The target was a PIN domain-containing protein from Moraxella nonliquefaciens. Its site spanned several helices and neighboring loops, mixing hydrophobic, polar and charged side chains.

Target sequence: MYLLDTHIVIWLAQEPQKLNERLKALPLNKSIKVYFSTVNLWEVTIKKALGKADFDIDVKLLYQHLIENWYVQLPVLSRHCLLVQNLPLYHKDPFDKLIIAQTMSENFTLITKDTIISQYPNLKLF

Starting antibody Fv: VH: EVQLVESGGGLVKPGGSLRLSCAASGYDIKEYSIHWVRQAPGKGLEWIGYIFPAFNNIHYNEKFKTRFTISVDKAKNSAYLQMNSLRAEDTAVYYCTRAVIRPTIFGYWGQGTLVTVSS VL: DIQMTQSPSSLSASVGDRVTITCRASEDIYDNLAWYQQKPGKVPKLLIYDASTLQTGVPSRFSGTGSGTDYTLTISSLQPEDVATYFCQQYGPYSSTFGQGTKLEIK

The predicted pose of the binder on its target:
Amino acid sequence: MYLLDTHIVIWLAQEPQKLNERLKALPLNKSIKVYFSTVNLWEVTIKKALGKADFDIDVKLLYQHLIENWYVQLPVLSRHCLLVQNLPLYHKDPFDKLIIAQTMSENFTLITKDTIISQYPNLKLF
Amino acid sequence: EVQLVESGGGLVKPGGSLRLSCAASGYDIKEYSIHWVRQAPGKGLEWIGYIFPAFNNIHYNEKFKTRFTISVDKAKNSAYLQMNSLRAEDTAVYYCTRAVIRPTIFGYWGQGTLVTVSS
Amino acid sequence: DIQMTQSPSSLSASVGDRVTITCRASEDIYDNLAWYQQKPGKVPKLLIYDASTLQTGVPSRFSGTGSGTDYTLTISSLQPEDVATYFCQQYGPYSSTFGQGTKLEIK
Repeated sequence: MYLLDTHIVIWLAQEPQKLNERLKALPLNKSIKVYFSTVNLWEVTIKKALGKADFDIDVKLLYQHLIENWYVQLPVLSRHCLLVQNLPLYHKDPFDKLIIAQTMSENFTLITKDTIISQYPNLKLF
Repeated sequence: EVQLVESGGGLVKPGGSLRLSCAASGYDIKEYSIHWVRQAPGKGLEWIGYIFPAFNNIHYNEKFKTRFTISVDKAKNSAYLQMNSLRAEDTAVYYCTRAVIRPTIFGYWGQGTLVTVSS
Repeated sequence: DIQMTQSPSSLSASVGDRVTITCRASEDIYDNLAWYQQKPGKVPKLLIYDASTLQTGVPSRFSGTGSGTDYTLTISSLQPEDVATYFCQQYGPYSSTFGQGTKLEIK
């Protein structure tokens, strides 16, 4: 099972040519679930309001695009939030920390381009 | 109600070009993917490609990728299929379609527009 | 590329007959299969999706079965209005392939 980080979610919508074809084909196999987090949507909402260039996207349409392309929503649960306190402090961004905690808590494989992520012990990467 | 209406079909010589239109009503076109599908006379259905208009996210059947271009005009609530270097085997009824449940499960179809390519 | 092979290419049956049409995929399609009906001069109409789920408004005499690579459309009791060409479709988020079609006629 896979979880997308926020930049991957945005690229799937706006710049899918930047992504591996095997990644884009994962949802076809119904035995595989590729999740996006409600944190992805929240991060876009916050950073768009702050004027961040990479996040200038309509969040409602991004959500619709994800659902239409067979991605599954992963809600934020208390166990995800609580696991953040046990993470090494390699990231300052609270959105990244929570995505990592969700990935570890659910024993998923994270799909990301972030090279710092390799420093986390026991984190499965795509 | 959701309606799709194709137009722009006609007779064209081999090597020519033609632009088909798909006018959508009853919904905002930018919210759903629009697909193009064709059917040669007496033959089966062939998927051409689609666009998700909100992000200009486009995918093609490799067979058509070099000659056909899908686009959208959100202000006119319309999608387009630009066909270049037309050949006799491109003679078909061309449909635009929209998904009803998931992408590429086609529940809304236009009436189709006939393209005839003859020398 | 996933190839869809539909059989038979045509068939004739009598009103009241049980009719079956098959569709074979070149690889596992995980029940991502739809069936369409196209009457002469009309546009295709969705009958079944996810291999076995009947679309709203479709008569209960239509059913779909199968898994993996082999799928079947069944008409339990053929009616005169069922004269049409039937197509299977495999689908995914980025691509789709149709079978060649099966023309169904009444004897």

All structures and binding effects here were computed, and however believable, none was measured. Numbering runs sequentially along each chain, and residues without a heavy-chain or light-chain label belong to the target. Each mutant was built on and compared with the best design so far, the incumbent.

## Mutant 1

Heavy-chain tyrosine 32 to histidine came with light-chain tyrosine 91 to isoleucine. The first tyrosine had grazed Glu68, and the second had rested against Trp70.

The mutant ranked higher and became the incumbent. The histidine hydrogen-bonded to Glu68, the isoleucine kept the Trp70 contact, and heavy-chain Tyr50 gained a bond to Asn69. Better polar pairing may have helped, though neither mutation was tested alone.

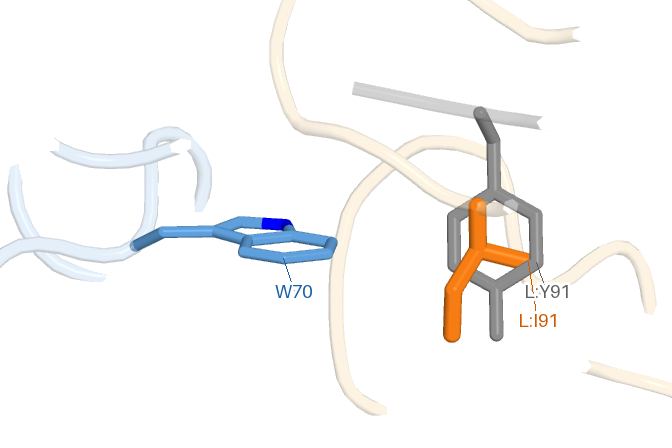
Light-chain tyrosine 91 to isoleucine beside Trp70, with the old side chain gray, the new orange and the target blue. These views use one predicted model apiece and draw its polar contacts as dashes; some don't hold up in repeat predictions, and the text doesn't count them.

## Mutant 2

Heavy-chain phenylalanine 55 to valine altered a ring nestled among Ala13, Ile57, Leu61, Leu62 and His65. Light-chain tyrosine 30 to valine replaced one lying against Asn29 and Lys30.

The predicted effect was strongly negative, and the complex could not be modelled reliably. Valine was probably too small to replace one or both rings.

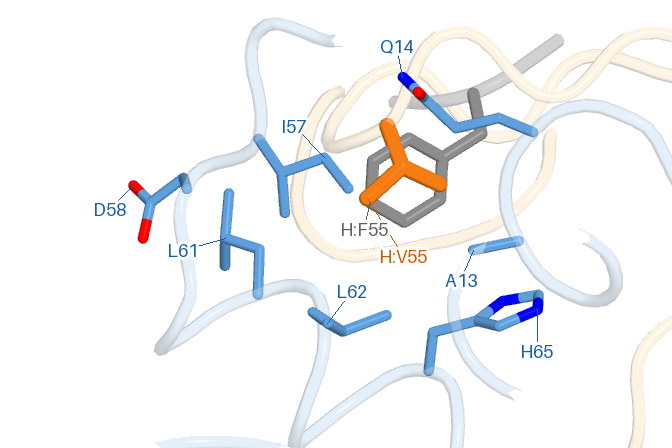
Heavy-chain phenylalanine 55 to valine amid Ala13, Ile57, Leu61, Leu62 and His65.

## Mutant 3

Heavy-chain aspartate 28 to serine and light-chain serine 96 to alanine changed residues with no consistent target contact.

This mutant ranked far lower, with no trustworthy binding arrangement. Contacts offered no explanation.

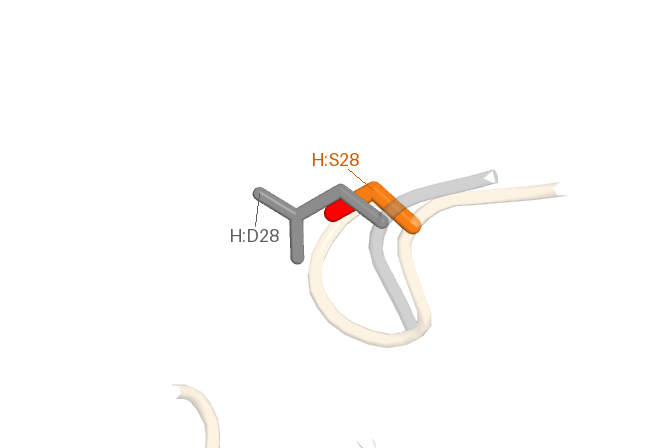
Heavy-chain aspartate 28 to serine, with no target residue close enough to draw.

## Mutant 4

Three heavy-chain mutations came together: serine 33 to methionine, phenylalanine 55 to tyrosine and proline 103 to isoleucine. The serine had hydrogen-bonded to Glu68, the phenylalanine had occupied the Leu61 patch, and the proline had touched Glu68 and Trp70.

The ranking was essentially unchanged, so the incumbent stayed. The methionine gave up the Glu68 bonds, the tyrosine traded leucine contacts for a bond to Asp58's backbone, and the isoleucine met Asn69. New light-chain contacts may have offset the losses.

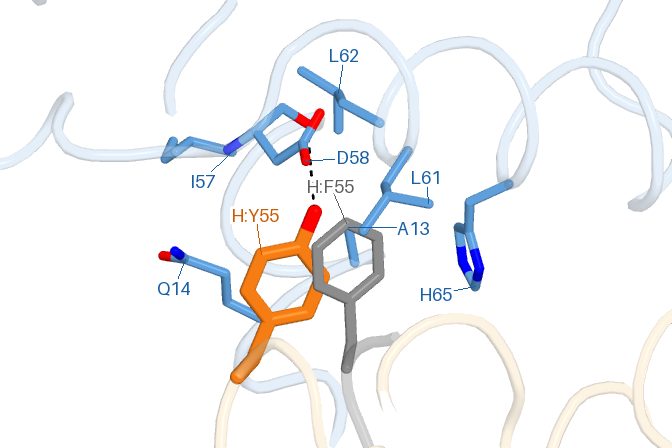
Heavy-chain phenylalanine 55 to tyrosine near Ala13, Gln14, Ile57 and Asp58.

## Mutant 5

Heavy-chain arginine 102 to glutamine removed a side chain lying on Trp70, near the similarly charged Lys30. Light-chain glycine 92 to alanine changed a residue that skimmed Leu28 and Trp70.

A large positive predicted effect made this the incumbent. The glutamine made no lasting contact, and the alanine still only skimmed its neighbors. Reduced charge repulsion or a stiffer light-chain loop could have contributed.

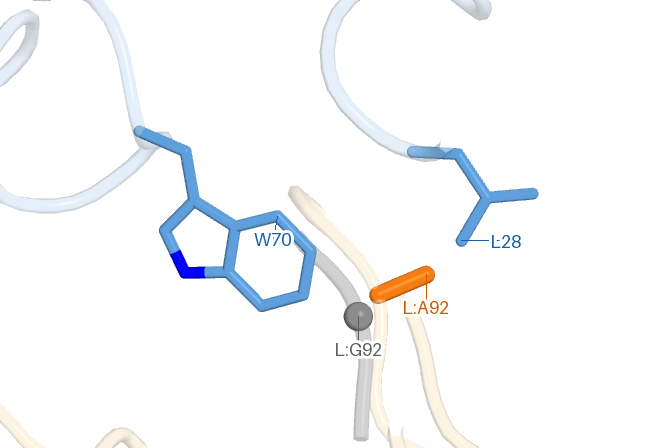
Light-chain glycine 92 to alanine near Leu28 and Trp70.

## Mutant 6

Heavy-chain tyrosine 50 to phenylalanine accompanied light-chain tyrosine 94 to asparagine. Both tyrosines had hydrogen-bonded to Asn69, the latter through its backbone while also bonding to His65.

The pair ranked much lower. The phenylalanine, lacking a hydroxyl, only brushed Asn69, and the asparagine touched Leu28 instead. The lost polar network was a likely cause.

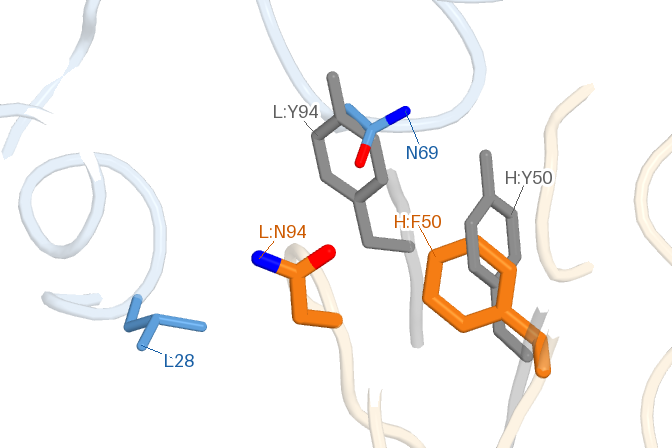
Light-chain tyrosine 94 to asparagine and heavy-chain tyrosine 50 to phenylalanine near Leu28 and Asn69, with the old binder overlaid on the new pose.

## Mutant 7

Heavy-chain phenylalanine 55 to tyrosine, in the Leu61 patch, was paired with light-chain tyrosine 30 to asparagine, where the ring had covered Leu28 and Asn29.

The predicted effect was large and negative. Heavy-chain Tyr55 kept the patch contacts and bonded to the Asp58 and Leu62 backbones, while the asparagine touched only Lys30. Light-chain Asn32 also lost its Leu28 backbone bond, so the damage may have lain on that side.

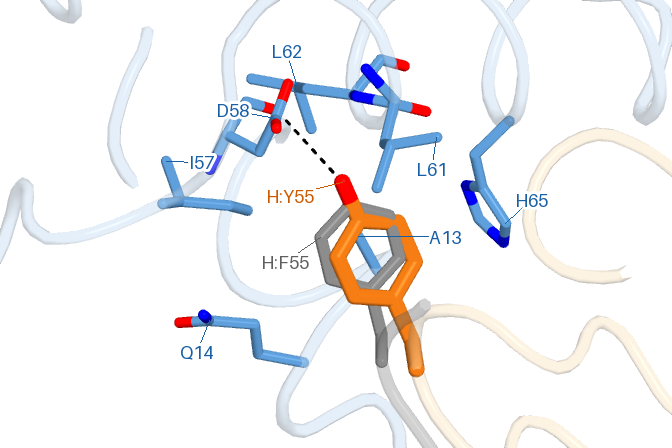
Heavy-chain phenylalanine 55 to tyrosine beside Asp58, Leu61, Leu62 and His65.

## Mutant 8

The heavy-chain mutations were serine 33 to asparagine, glutamine 102 to arginine and proline 103 to asparagine. Only the serine had engaged the target steadily, at Glu68.

The mutant ranked higher and took over as incumbent. Heavy-chain Asn33 bonded to Glu68 and Asn69, and heavy-chain Asn103 used its backbone to bond to Trp70 and the Glu68 backbone. Unlike proline, asparagine has a backbone NH to donate, which plausibly helped. The arginine returned to Trp70 and Lys30, suggesting their like charges were tolerable.

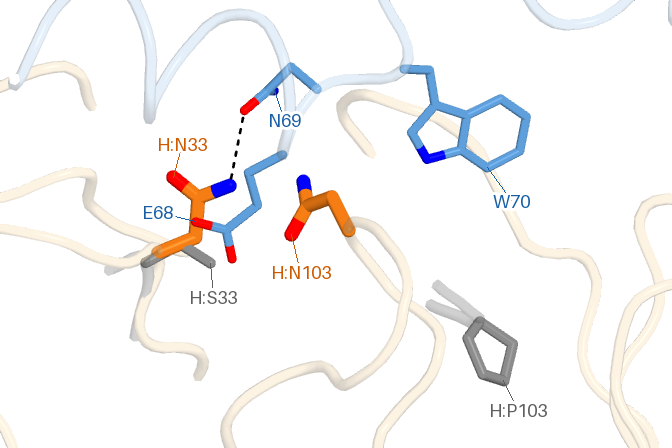
Heavy-chain serine 33 to asparagine and proline 103 to asparagine beside Glu68, Asn69 and Trp70.

## Mutant 9

Heavy-chain lysine 30 to threonine changed a residue that grazed Leu61. Light-chain tyrosine 94 to arginine replaced a ring now touching Lys24 and hydrogen-bonding to Tyr71.

The predicted effect was negative. The threonine still grazed Leu61, while the arginine bonded to Lys24's backbone but lost Tyr71, probably a poor exchange.

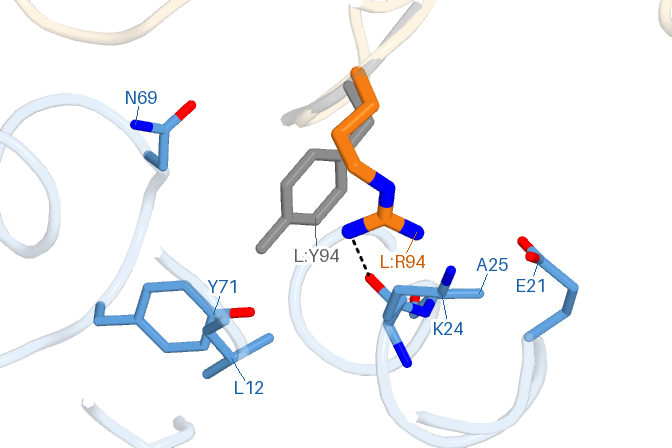
Light-chain tyrosine 94 to arginine near Lys24 and Tyr71.

## Mutant 10

Heavy-chain asparagine 33 to aspartate altered a partner of Glu68 and Asn69, and light-chain tyrosine 30 to glycine removed the ring on Leu28 and Asn29.

It ranked lower. The aspartate lost Asn69 and put negative charge beside Glu68, the glycine made little contact, and the salt bridge from light-chain Asp50 to Lys30 broke. Either mutation could have been responsible.

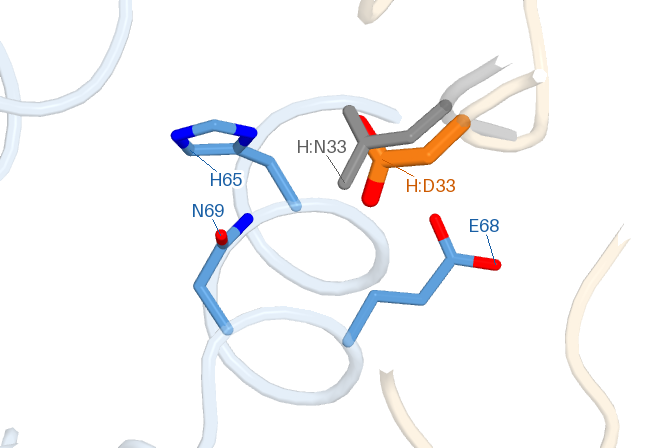
Heavy-chain asparagine 33 to aspartate near His65, Glu68 and Asn69.

## Mutant 11

Heavy-chain asparagine 57 to glutamine came with heavy-chain asparagine 103 to proline. The former had bonded to His65 and the Leu12 and Ala13 backbones, the latter to Glu68 and Trp70.

The mutant fell far below the incumbent. The glutamine preserved its bonds, but the proline offered only packing, and heavy-chain Asn33 lost Glu68 and Asn69. That pointed to the proline, without isolating it.

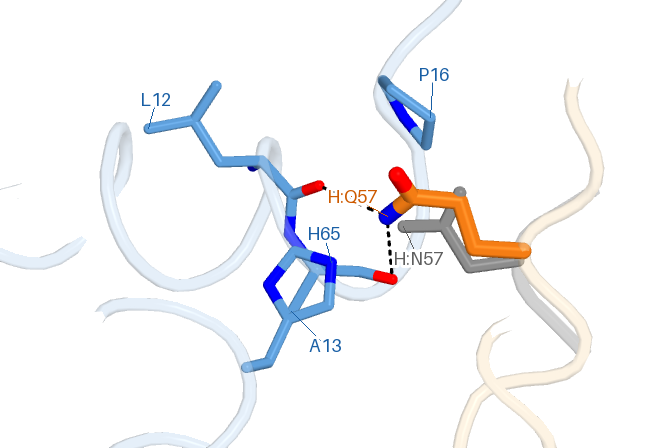
Heavy-chain asparagine 57 to glutamine beside Leu12, Ala13, Pro16 and His65.

## Mutant 12

Heavy-chain arginine 102 to tryptophan and light-chain aspartate 31 to tryptophan replaced residues resting on Trp70 and Lys30, respectively.

The predicted effect was sharply negative. The first tryptophan kept Trp70, the second scarcely reached Lys30, and bonds to Asn69 disappeared elsewhere. Added bulk, or losing an acid near the lysine, may have hurt.

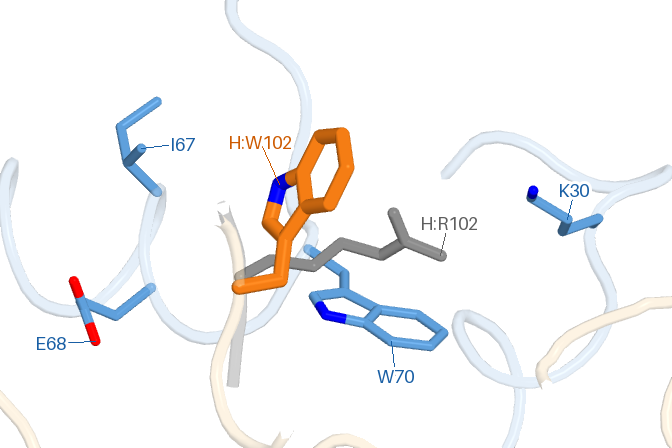
Heavy-chain arginine 102 to tryptophan near Lys30 and Trp70.

## Mutant 13

Heavy-chain phenylalanine 55 to tyrosine, in the Leu61 patch, accompanied light-chain isoleucine 91 to phenylalanine, against Trp70.

The ranking dropped steeply. The tyrosine again bonded to the Asp58 and Leu62 backbones and the new phenylalanine kept Trp70, but heavy-chain Tyr50 and Asn57 lost hydrogen bonds. The larger side chains perhaps displaced these neighbors.

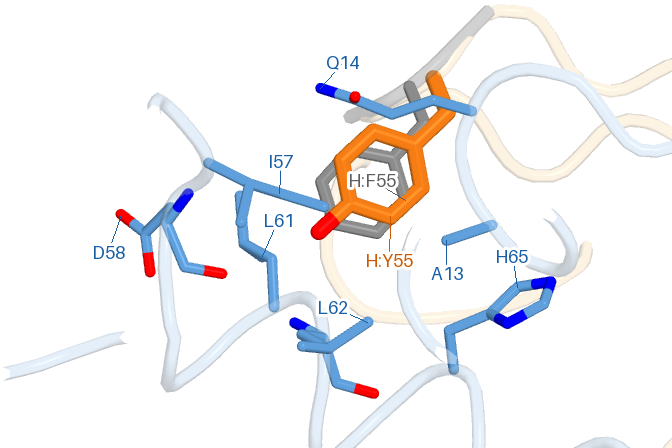
Heavy-chain phenylalanine 55 to tyrosine among Ile57, Asp58, Leu61 and Leu62.

## Mutant 14

Heavy-chain phenylalanine 52 to aspartate removed a ring from His65, while light-chain alanine 92 to threonine enlarged a residue skimming Leu28 and Trp70.

This one ranked lower. The aspartate bonded to His65 and the threonine pressed against Leu28, apparently too little to repay the lost ring and the bonds dropped by heavy-chain Tyr50 and Asn57.

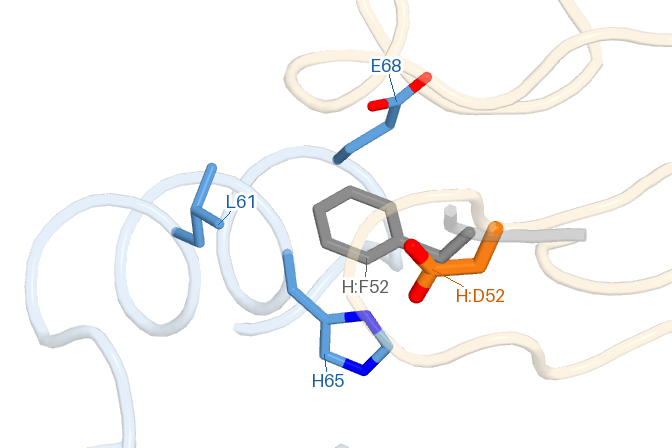
Heavy-chain phenylalanine 52 to aspartate near Leu61, His65 and Glu68.

## What the predictions favored

Mutant 8 was best overall, ranking far above the start with a confidently modelled interface. It carried heavy-chain His32, Asn33 and Asn103 and light-chain Ile91 and Ala92, with heavy-chain Arg102 restored.

Final sequence: VH: EVQLVESGGGLVKPGGSLRLSCAASGYDIKEHNIHWVRQAPGKGLEWIGYIFPAFNNIHYNEKFKTRFTISVDKAKNSAYLQMNSLRAEDTAVYYCTRAVIRNTIFGYWGQGTLVTVSS VL: DIQMTQSPSSLSASVGDRVTITCRASEDIYDNLAWYQQKPGKVPKLLIYDASTLQTGVPSRFSGTGSGTDYTLTISSLQPEDVATYFCQQIAPYSSTFGQGTKLEIK

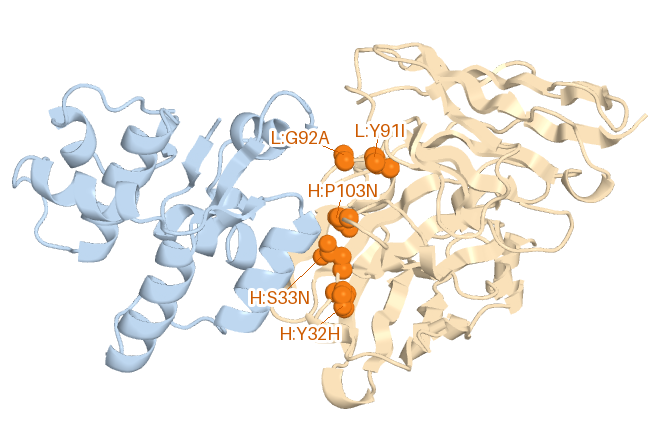
The final complex, target pale blue and binder pale orange, with side chains differing from the start as orange spheres.

Mutations always came in groups, so individual preferences remained inferences. The predictions favored phenylalanine at heavy-chain 55 for the hydrophobic Leu61 patch, and aromatic rings at heavy-chain 52 and light-chain 30 and 94 for His65, Leu28 and Tyr71, respectively. Glu68 and Asn69 suited neutral hydrogen-bonding partners at heavy-chain 33, 50 and 103, and heavy-chain Asn57 secured the Leu12 and Ala13 backbones. Trp70 suited moderately sized light-chain Ile91, while Lys30 paired with light-chain Asp50.

The predictions argued against shrinking those rings, placing an acid beside Glu68, returning proline to heavy-chain 103, or adding bulk around Trp70 and Lys30. Tyrosine at heavy-chain 55 never appeared in an improved mutant, despite its extra hydrogen bonding.